Substitutions in an antibody Fv modelled against an RND transporter

The starting design was a 231-residue antibody Fv, made of heavy (HC) and light (LC) variable domains and directed at an RND transporter from Pseudomonadaceae. All structures and outcomes here were computed, not measured.

Target sequence, possibly a single domain: MKKPLLIAALAALFSLPLQAADPAPLSQGEVRKVDAAAQKITLRHGPIASIGMPPMTMVFEVEPGSLLEGVEAGDKVRFQARQEGNRYIVTELQVVEQ

Starting design: VH: EVQLVQSGAEVKKPGSSVKVSCKASGYTFRNNYISWVRQAPGQGLEWMGEIRVSSGKTYYAQKFQGRVTITADESTSTAYMELSSLRSEDTAVYYCARRSSTERPEAYWGQGTLVTVSS VL: NFMLTQPHSVSESPGKTVTISCTRSSGKIENHEVQWYQQRPGSAPTTVIYRNSYRASGVPDRFSGSIDSSSNSASLTISGLKTEDEADYYCQSVDLSTRVRVFGGGTKLTVL

This is the structural model for those sequences.
Amino acid sequence: MKKPLLIAALAALFSLPLQAADPAPLSQGEVRKVDAAAQKITLRHGPIASIGMPPMTMVFEVEPGSLLEGVEAGDKVRFQARQEGNRYIVTELQVVEQ
Amino acid sequence: EVQLVQSGAEVKKPGSSVKVSCKASGYTFRNNYISWVRQAPGQGLEWMGEIRVSSGKTYYAQKFQGRVTITADESTSTAYMELSSLRSEDTAVYYCARRSSTERPEAYWGQGTLVTVSS
Amino acid sequence: NFMLTQPHSVSESPGKTVTISCTRSSGKIENHEVQWYQQRPGSAPTTVIYRNSYRASGVPDRFSGSIDSSSNSASLTISGLKTEDEADYYCQSVDLSTRVRVFGGGTKLTVL
Repeated sequence: MKKPLLIAALAALFSLPLQAADPAPLSQGEVRKVDAAAQKITLRHGPIASIGMPPMTMVFEVEPGSLLEGVEAGDKVRFQARQEGNRYIVTELQVVEQ
Repeated sequence: EVQLVQSGAEVKKPGSSVKVSCKASGYTFRNNYISWVRQAPGQGLEWMGEIRVSSGKTYYAQKFQGRVTITADESTSTAYMELSSLRSEDTAVYYCARRSSTERPEAYWGQGTLVTVSS
Repeated sequence: NFMLTQPHSVSESPGKTVTISCTRSSGKIENHEVQWYQQRPGSAPTTVIYRNSYRASGVPDRFSGSIDSSSNSASLTISGLKTEDEADYYCQSVDLSTRVRVFGGGTKLTVL
């Protein structure tokens, strides 16, 4: 009986614009290194508003690792990141058309 | 609409080379990988290699390293695959396929080019 | 580096469901995108599934793709089989460290 409440919650989600707020703009960066085996990427990036990070170069974890397919050092990218404690994780990654 | 049109069938003698062309039409040739895949009669698909058009960077299957050369010409939107030192077992249909380097959408395939190697 | 193993053939009746497996020999299936291609006799391959589970343009929703980390495999599932589905099916994946791609051996689907 509690499982049918998910349908009602889903309907409430569609009626509440707070959940439909525009997604944060993707951050910009340049790929310095790709370590596909470790599922990591080194980005020289601009500001990351979603986590309050200023421009810097740092290593991110990537989830899922398949986001790294077709990504090469020197690529300019747009990306989304989140913070979980001391872990910084790329969750969206797009190579920019040049 | 993306289209890949390959050069026509060829008959080659052992020891020679073949160069197959793959002309792309549609947008954004430079923002693509062009892959080459072959299929011998009655056999499965075999990946040979690919080129990233914007950088000219190539990747080859180990089996073909040293015999295959993949190139691209942005001015004509055409990729090429050259296979040298041909043998009878190189008789196959050779396909090019395109995938975007920026969006990773589905691959699009050329019509195939039959290369027959016989004496 | 790695192999993708598919059954040589599968068969099933019209209207039924078939699943074609694709088992990766090394490296984790979930860390590398899987594509599925259909090839009818005498024709070039066409994309059915890309990025594990996305259907290519024009592919009916009775085609679906999935991965299973516990068996290190991908699956192509075709429900409501039609005679037009009779073809060879190939999976493909990549070794991200070398950027080399590998096809499975292919599966001949017969619709009886």

Numbering is sequential along each chain, and residues without an HC or LC label belong to the target. The Fv sat over an acidic loop running from Glu69 to Glu72. HC Arg52 formed salt bridges with Glu72 and Asp75, while HC Tyr33 and HC Tyr59 hydrogen-bonded to Glu72. Around Glu69 were HC Arg104, LC Glu33, LC Val94, LC Leu96 and LC Arg101. The heavy chain also reached Val95 and Glu97, and the light chain Ala36 and Gln39. Each candidate was built on and compared with the reference, meaning the best design so far.

1. HC S101I was paired with LC R99K. HC Ser101, in CDR-H3, had grazed Gly70 and Val95, and LC Arg99, in CDR-L3, had hydrogen-bonded to the Val71 backbone. Our model estimated that the pair did not appreciably change binding, so the reference stayed. The isoleucine packed against Val95, but HC Thr102 lost its contact there and the lysine only brushed the target loop. Small gains and losses may have cancelled.

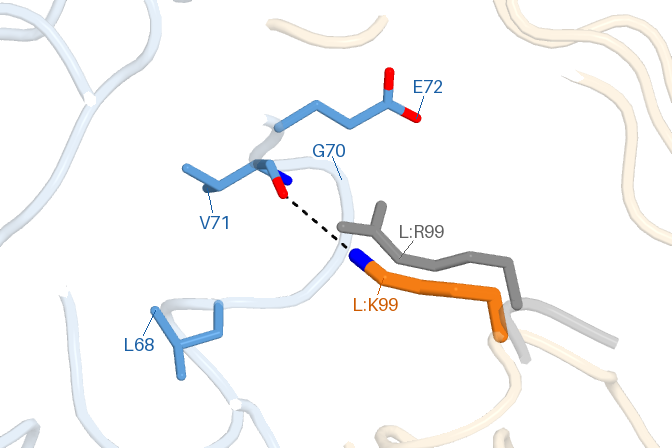
LC R99K near target Leu68, Gly70, Val71 and Glu72, with the old side chain gray, the new one orange and target residues blue. Each close-up shows one of several predicted models, with close polar atoms joined by dashes; a bond that most other predictions lack is treated as absent in the text.

2. HC S101G was combined with LC S97V. Both serines had made only glancing contact, the first with Gly70 and Val95, the second with Ala36. In complex with the target, this variant was predicted to reduce affinity, and it was set aside. It could not be placed reliably on the target, so contacts could not show which substitution was responsible.

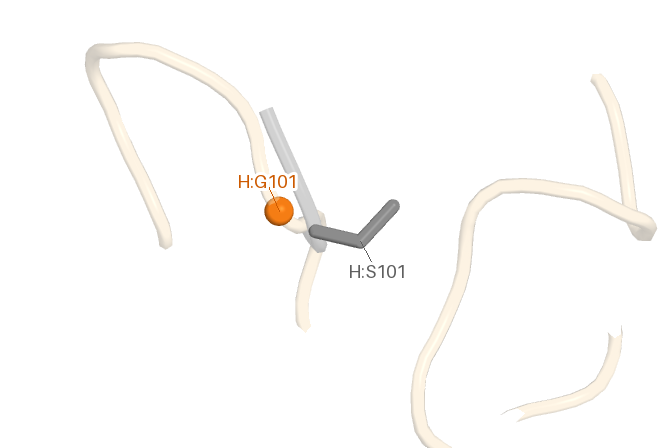
HC S101G, with no target residue near enough to be drawn.

3. HC S101G was tested alone, removing the small side chain beside Gly70 and Val95. Predicted affinity declined from that of the reference, which was kept. Again no dependable pose emerged. Glycine was therefore enough to cause a decline, possibly because its backbone freedom loosened CDR-H3.

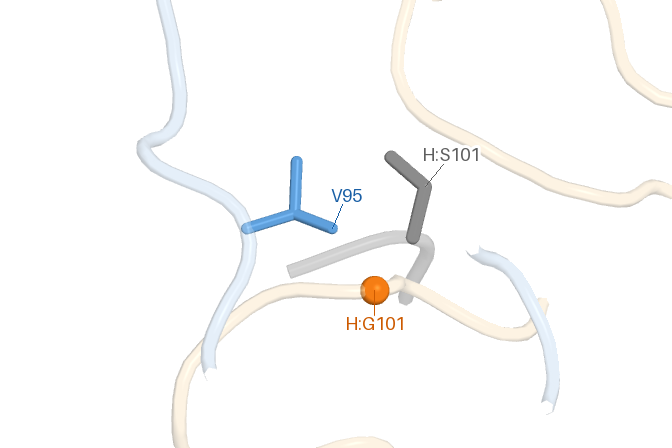
HC S101G beside target Val95.

4. HC R52L and HC R104S replaced two arginines. HC Arg52, in CDR-H2, had paired with Glu72 and Asp75, while HC Arg104, in CDR-H3, had rested on Glu69 and hydrogen-bonded to the Ser66 backbone. The reference was expected to remain the better binder and was retained. The candidate had no well-defined binding mode. Removing positive charge opposite an acidic surface was a plausible cause, although the two effects were not separated.

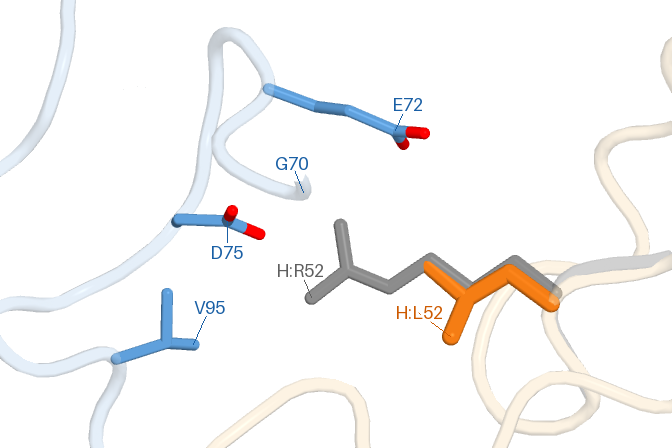
HC R52L laid onto the earlier design's pose, with target Gly70, Glu72, Asp75 and Val95.

5. HC S101I was tested alone, enlarging the residue that had skimmed Gly70 and Val95. When placed in the reference, it left predicted binding about where it was, and it was not adopted. The isoleucine again settled against Val95. The two nonpolar side chains suited each other, but that contact apparently added little in this background.

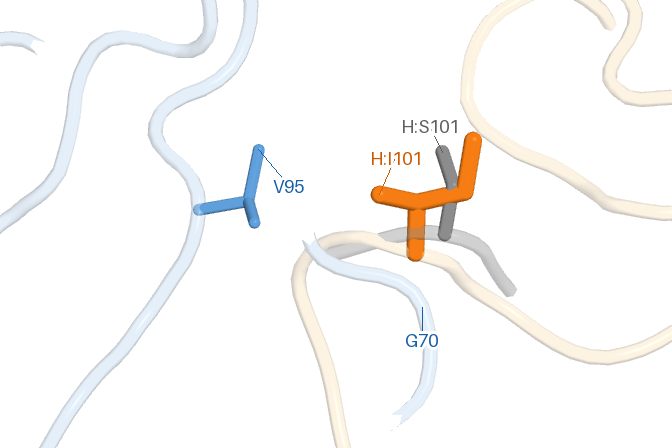
HC S101I with target Gly70 and Val95.

6. LC E33V was paired with LC R99K. LC Glu33, in CDR-L1, had lain against Ser66 and Glu69, making a backbone hydrogen bond to the latter but bringing like charges together. LC Arg99 had bonded to the Val71 backbone. The pair appeared to improve modelled binding and became the reference. LC Val33 packed against Ser66, while LC Lys99 kept the Val71 bond and leaned on Glu72. LC Arg51 gained contact with Ser66, and HC Pro105 with Glu69. Relief of repulsion from Glu69 was the likeliest explanation, though neither substitution was tested alone.

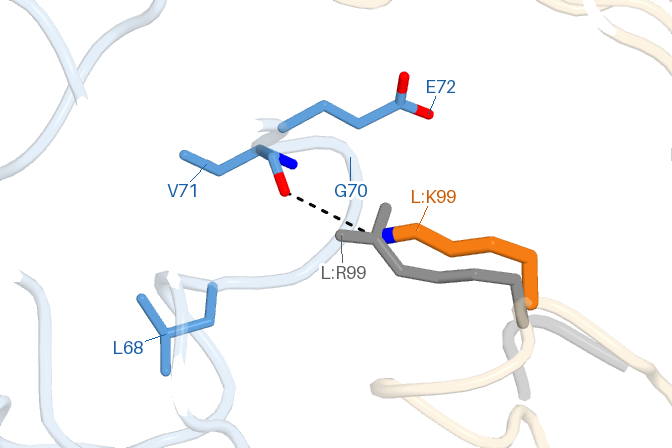
LC R99K with target Leu68, Gly70, Val71 and Glu72.

7. LC R51F and LC N52Q altered CDR-L2. LC Arg51 had formed a salt bridge with Glu69 and hydrogen bonds to the Ser66 and Glu69 backbones, whereas LC Asn52 had only brushed Ser66. Our model estimated that the pair greatly diminished binding, and the reference stood. No reliable pose was found. Phenylalanine offers neither charge nor side-chain hydrogen bonds, so loss of the arginine was the stronger suspect, although the glutamine may have contributed.

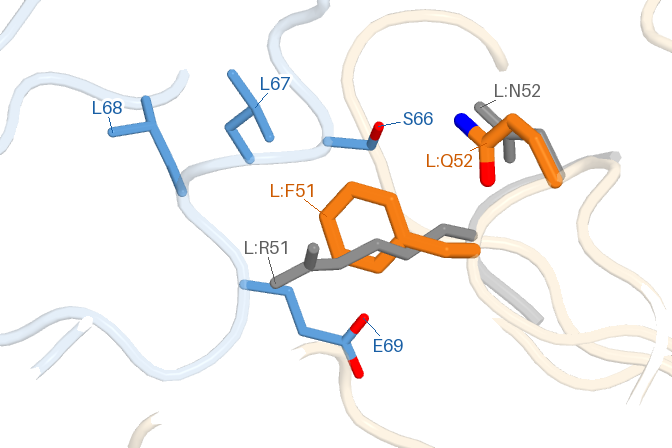
LC R51F and LC N52Q laid onto the earlier design's pose, with target Ser66, Leu67, Leu68 and Glu69.

8. HC Y33I was combined with LC V33S. HC Tyr33, in CDR-H1, had covered Gly70 and hydrogen-bonded to Glu72, and LC Val33 had rested on Ser66. The variant was computed to be affinity-reducing and was dropped. The isoleucine made no lasting contact, and LC Arg51 let go of Ser66. New hydrogen bonds, from LC Ser33 to Glu69 and from HC Arg52 to the Gly70 backbone, apparently did not make up for the lost packing. The cost could not be assigned to either substitution.

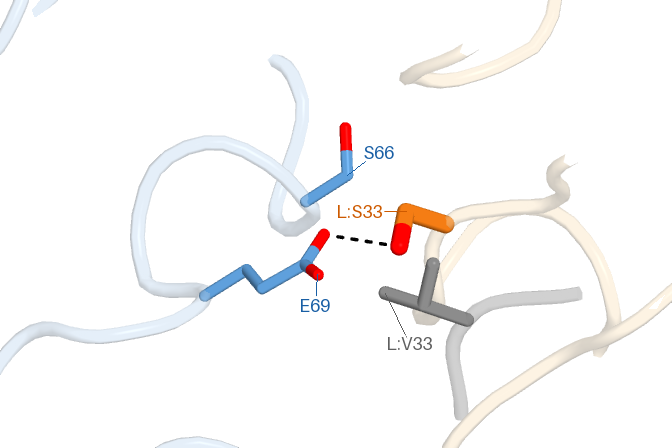
LC V33S with target Ser66 and Glu69.

9. LC E30P accompanied LC R51K. LC Glu30 had grazed Gln39, and LC Arg51 had held Ser66 and Glu69. Predicted affinity fell below that of the reference, which stayed. Neither new residue kept steady contact, and LC Leu96 lost Ala36 while LC Lys99 lost its Val71 bond. Lysine preserved the charge but perhaps lacked arginine's reach and hydrogen-bonding geometry. The proline could also have distorted CDR-L1.

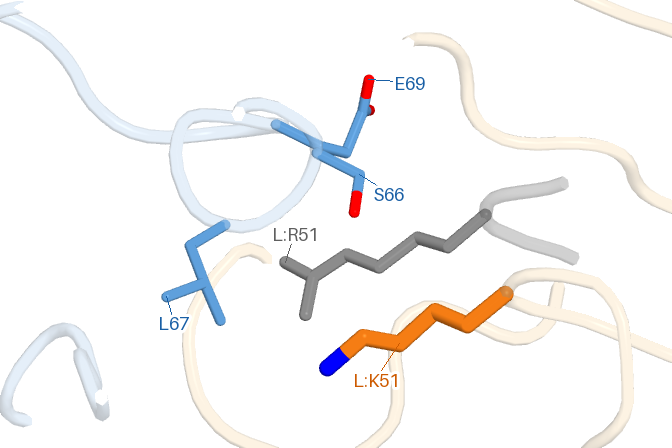
LC R51K with target Ser66, Leu67 and Glu69.

10. HC S54G was paired with LC L96V. HC Ser54 had made no consistent contact, while LC Leu96 had packed against Ala36 and Glu69. The reference was predicted to be the better binder and was kept. The glycine stayed clear of the target, the valine only skimmed it, and heavy-chain packing shifted around Val95 and Glu97. Valine may have been too short for its site, or glycine may have loosened CDR-H2.

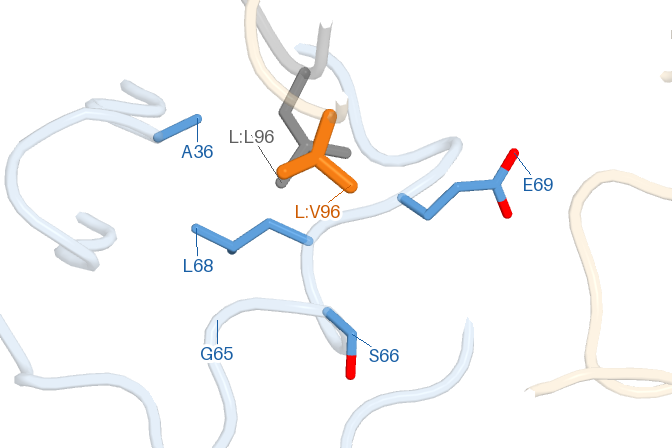
LC L96V with target Ala36, Gly65, Ser66, Leu68 and Glu69.

11. HC R30L and LC N52S changed peripheral residues that had lightly touched Gln98 and Ser66, respectively. Placed in the reference, they shifted predicted binding unfavorably and were not carried forward. The leucine still grazed Gln98, and the serine had no stable contact. HC Thr102 moved from Val95 to Glu97, and LC Arg51 lost its Ser66 hydrogen bond. These modest changes did not clearly explain the decline.

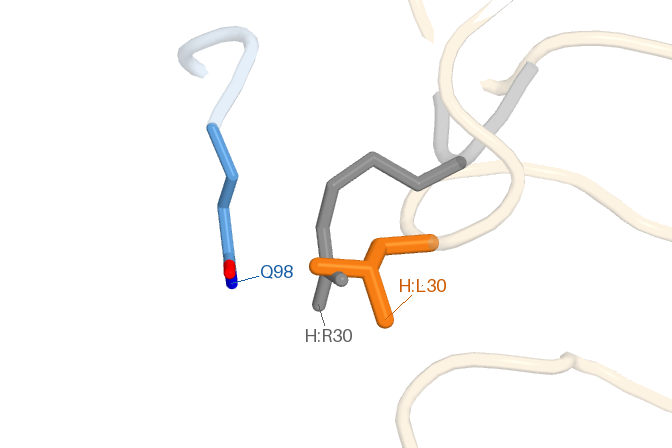
HC R30L beside target Gln98.

12. HC N31Y replaced a CDR-H1 asparagine that had lain against Glu97. It appeared to have essentially no effect on computed binding, and the reference was unchanged. Tyrosine packed against the same residue and found no new partner, suggesting that this position had room for a ring but little use for one.

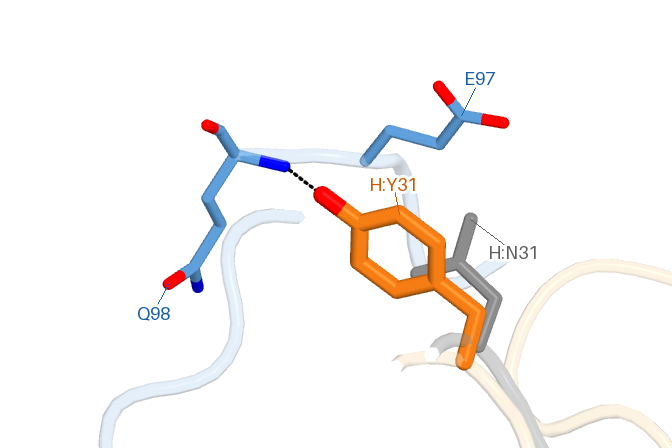
HC N31Y with target Glu97 and Gln98.

13. LC S97V was tested alone, at a CDR-L3 serine that had just reached Ala36 and Ala37. Our model estimated that it boosted binding, and this candidate became the reference. Valine packed against both helical alanines, probably because its nonpolar branches suited their methyl groups better than a hydroxyl did. Elsewhere, LC Asn31 gained a hydrogen bond to Gln39 and HC Thr102 met Glu97. The gain came despite HC Glu103 approaching the like-charged Glu97, LC Arg51 leaving Ser66 and HC Pro105 leaving Glu69.

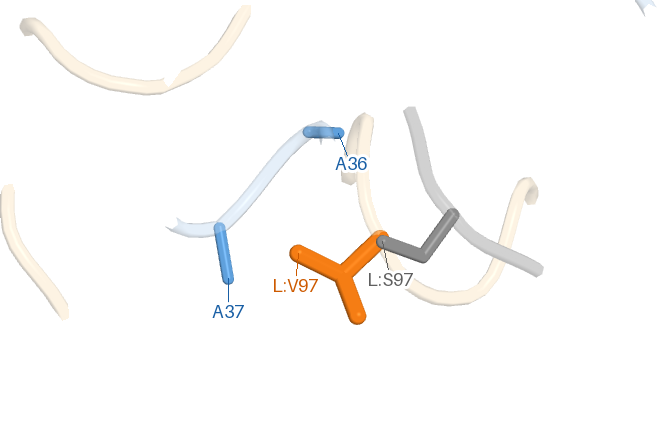
LC S97V with target Ala36 and Ala37.

14. HC S101I was combined with LC R101K. HC Ser101 had brushed Val95, and LC Arg101, in CDR-L3, had formed a salt bridge with Glu69. The variant was predicted to enhance affinity and became the reference. HC Ile101 packed against Val95, HC Thr102 against Val96 and LC Arg51 against Glu69, while HC Glu103 no longer crowded Glu97. The lysine made no steady contact. Better packing and less repulsion may have outweighed the lost salt bridge, but HC S101I had been neutral in the starting design, so neither substitution could take sole credit.

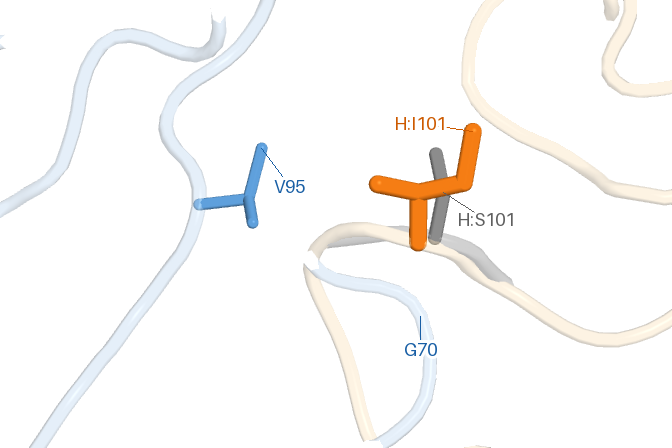
HC S101I near target Gly70 and Val95.

15. HC R52Y and HC R99W exchanged arginines for aromatics. HC Arg52 had paired with Glu72 and Asp75 and bonded to the Gly70 backbone, and HC Arg99, in CDR-H3, had paired with Glu69. Predicted affinity declined steeply, and the reference was retained. The tyrosine lay against Glu72 and hydrogen-bonded to Asp75, the tryptophan covered Glu69 and Gly70, and LC Lys99 gained a salt bridge to Glu72. Although the rings made contact, they probably left the target's carboxylates without enough countercharge.

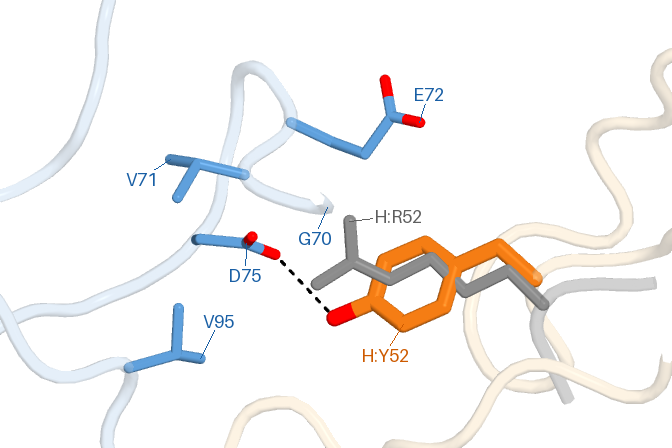
HC R52Y with target Gly70, Val71, Glu72, Asp75 and Val95.

16. HC N31S and HC Y33N shortened two CDR-H1 side chains. HC Asn31 had rested on Glu97, and HC Tyr33 had contacted Gly70 and Glu72. The candidate was expected roughly to match the reference as a binder and did not replace it. HC Asn33 had no lasting contact, but HC Ser31 hydrogen-bonded to Glu97, HC Thr28 packed there too, and LC Asn31 bonded to Gln39. Either these gains compensated, or the tyrosine mattered less than its contacts suggested.

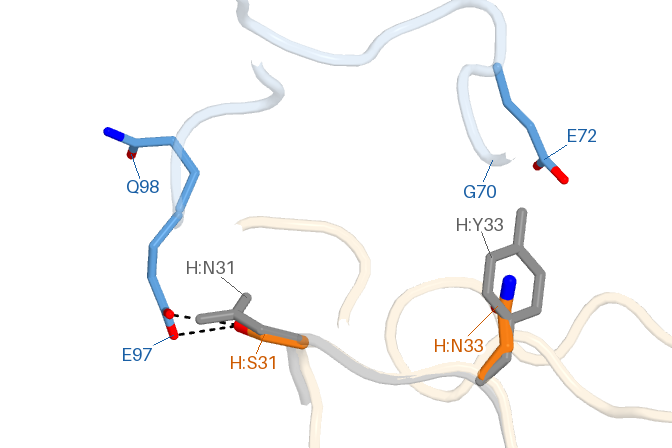
HC N31S and HC Y33N with target Gly70, Glu72, Glu97 and Gln98.

The best design overall was candidate 14, carrying HC S101I, LC E33V, LC S97V, LC R99K and LC R101K. It was predicted to bind far better than the starting design, with moderate confidence in the modelled interface.

Final design: VH: EVQLVQSGAEVKKPGSSVKVSCKASGYTFRNNYISWVRQAPGQGLEWMGEIRVSSGKTYYAQKFQGRVTITADESTSTAYMELSSLRSEDTAVYYCARRSITERPEAYWGQGTLVTVSS VL: NFMLTQPHSVSESPGKTVTISCTRSSGKIENHVVQWYQQRPGSAPTTVIYRNSYRASGVPDRFSGSIDSSSNSASLTISGLKTEDEADYYCQSVDLVTKVKVFGGGTKLTVL

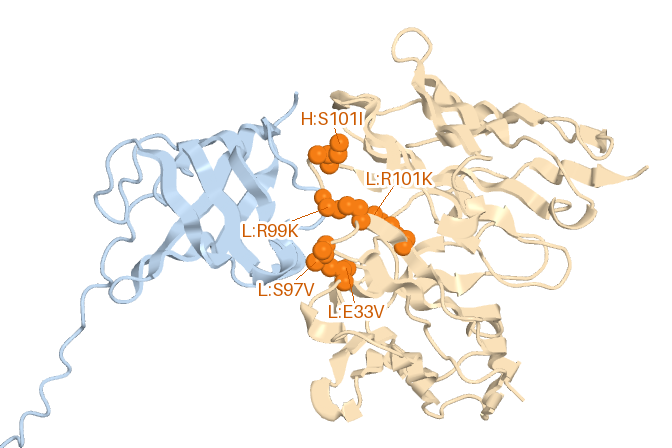
The whole final complex, with the target pale blue, the binder pale orange and side chains that differ from the start as orange spheres.

The predictions favored a positively charged center facing the target's acidic loop, with HC Arg52 on Glu72 and Asp75, and HC Arg99 and LC Arg51 on Glu69. HC Lys57, HC Tyr33 and HC Tyr59 added polar contacts to Glu72. Around that center they favored aliphatic side chains: LC Val97 on Ala36 and Ala37, LC Val33 on Ser66 and Glu69, LC Leu96 on Leu68 and Glu69, and HC Ile101 on Val95. Of these, only LC Val97 showed a benefit on its own. HC position 31 was tolerant, and LC positions 99 and 101 accepted lysine.

The predictions disfavored glycine at HC position 101. On the less direct evidence of paired substitutions, they also argued against an acidic residue beside Glu69, a shorter side chain at LC position 96, and replacing the central arginines with nonpolar or aromatic residues or, at LC position 51, even with lysine.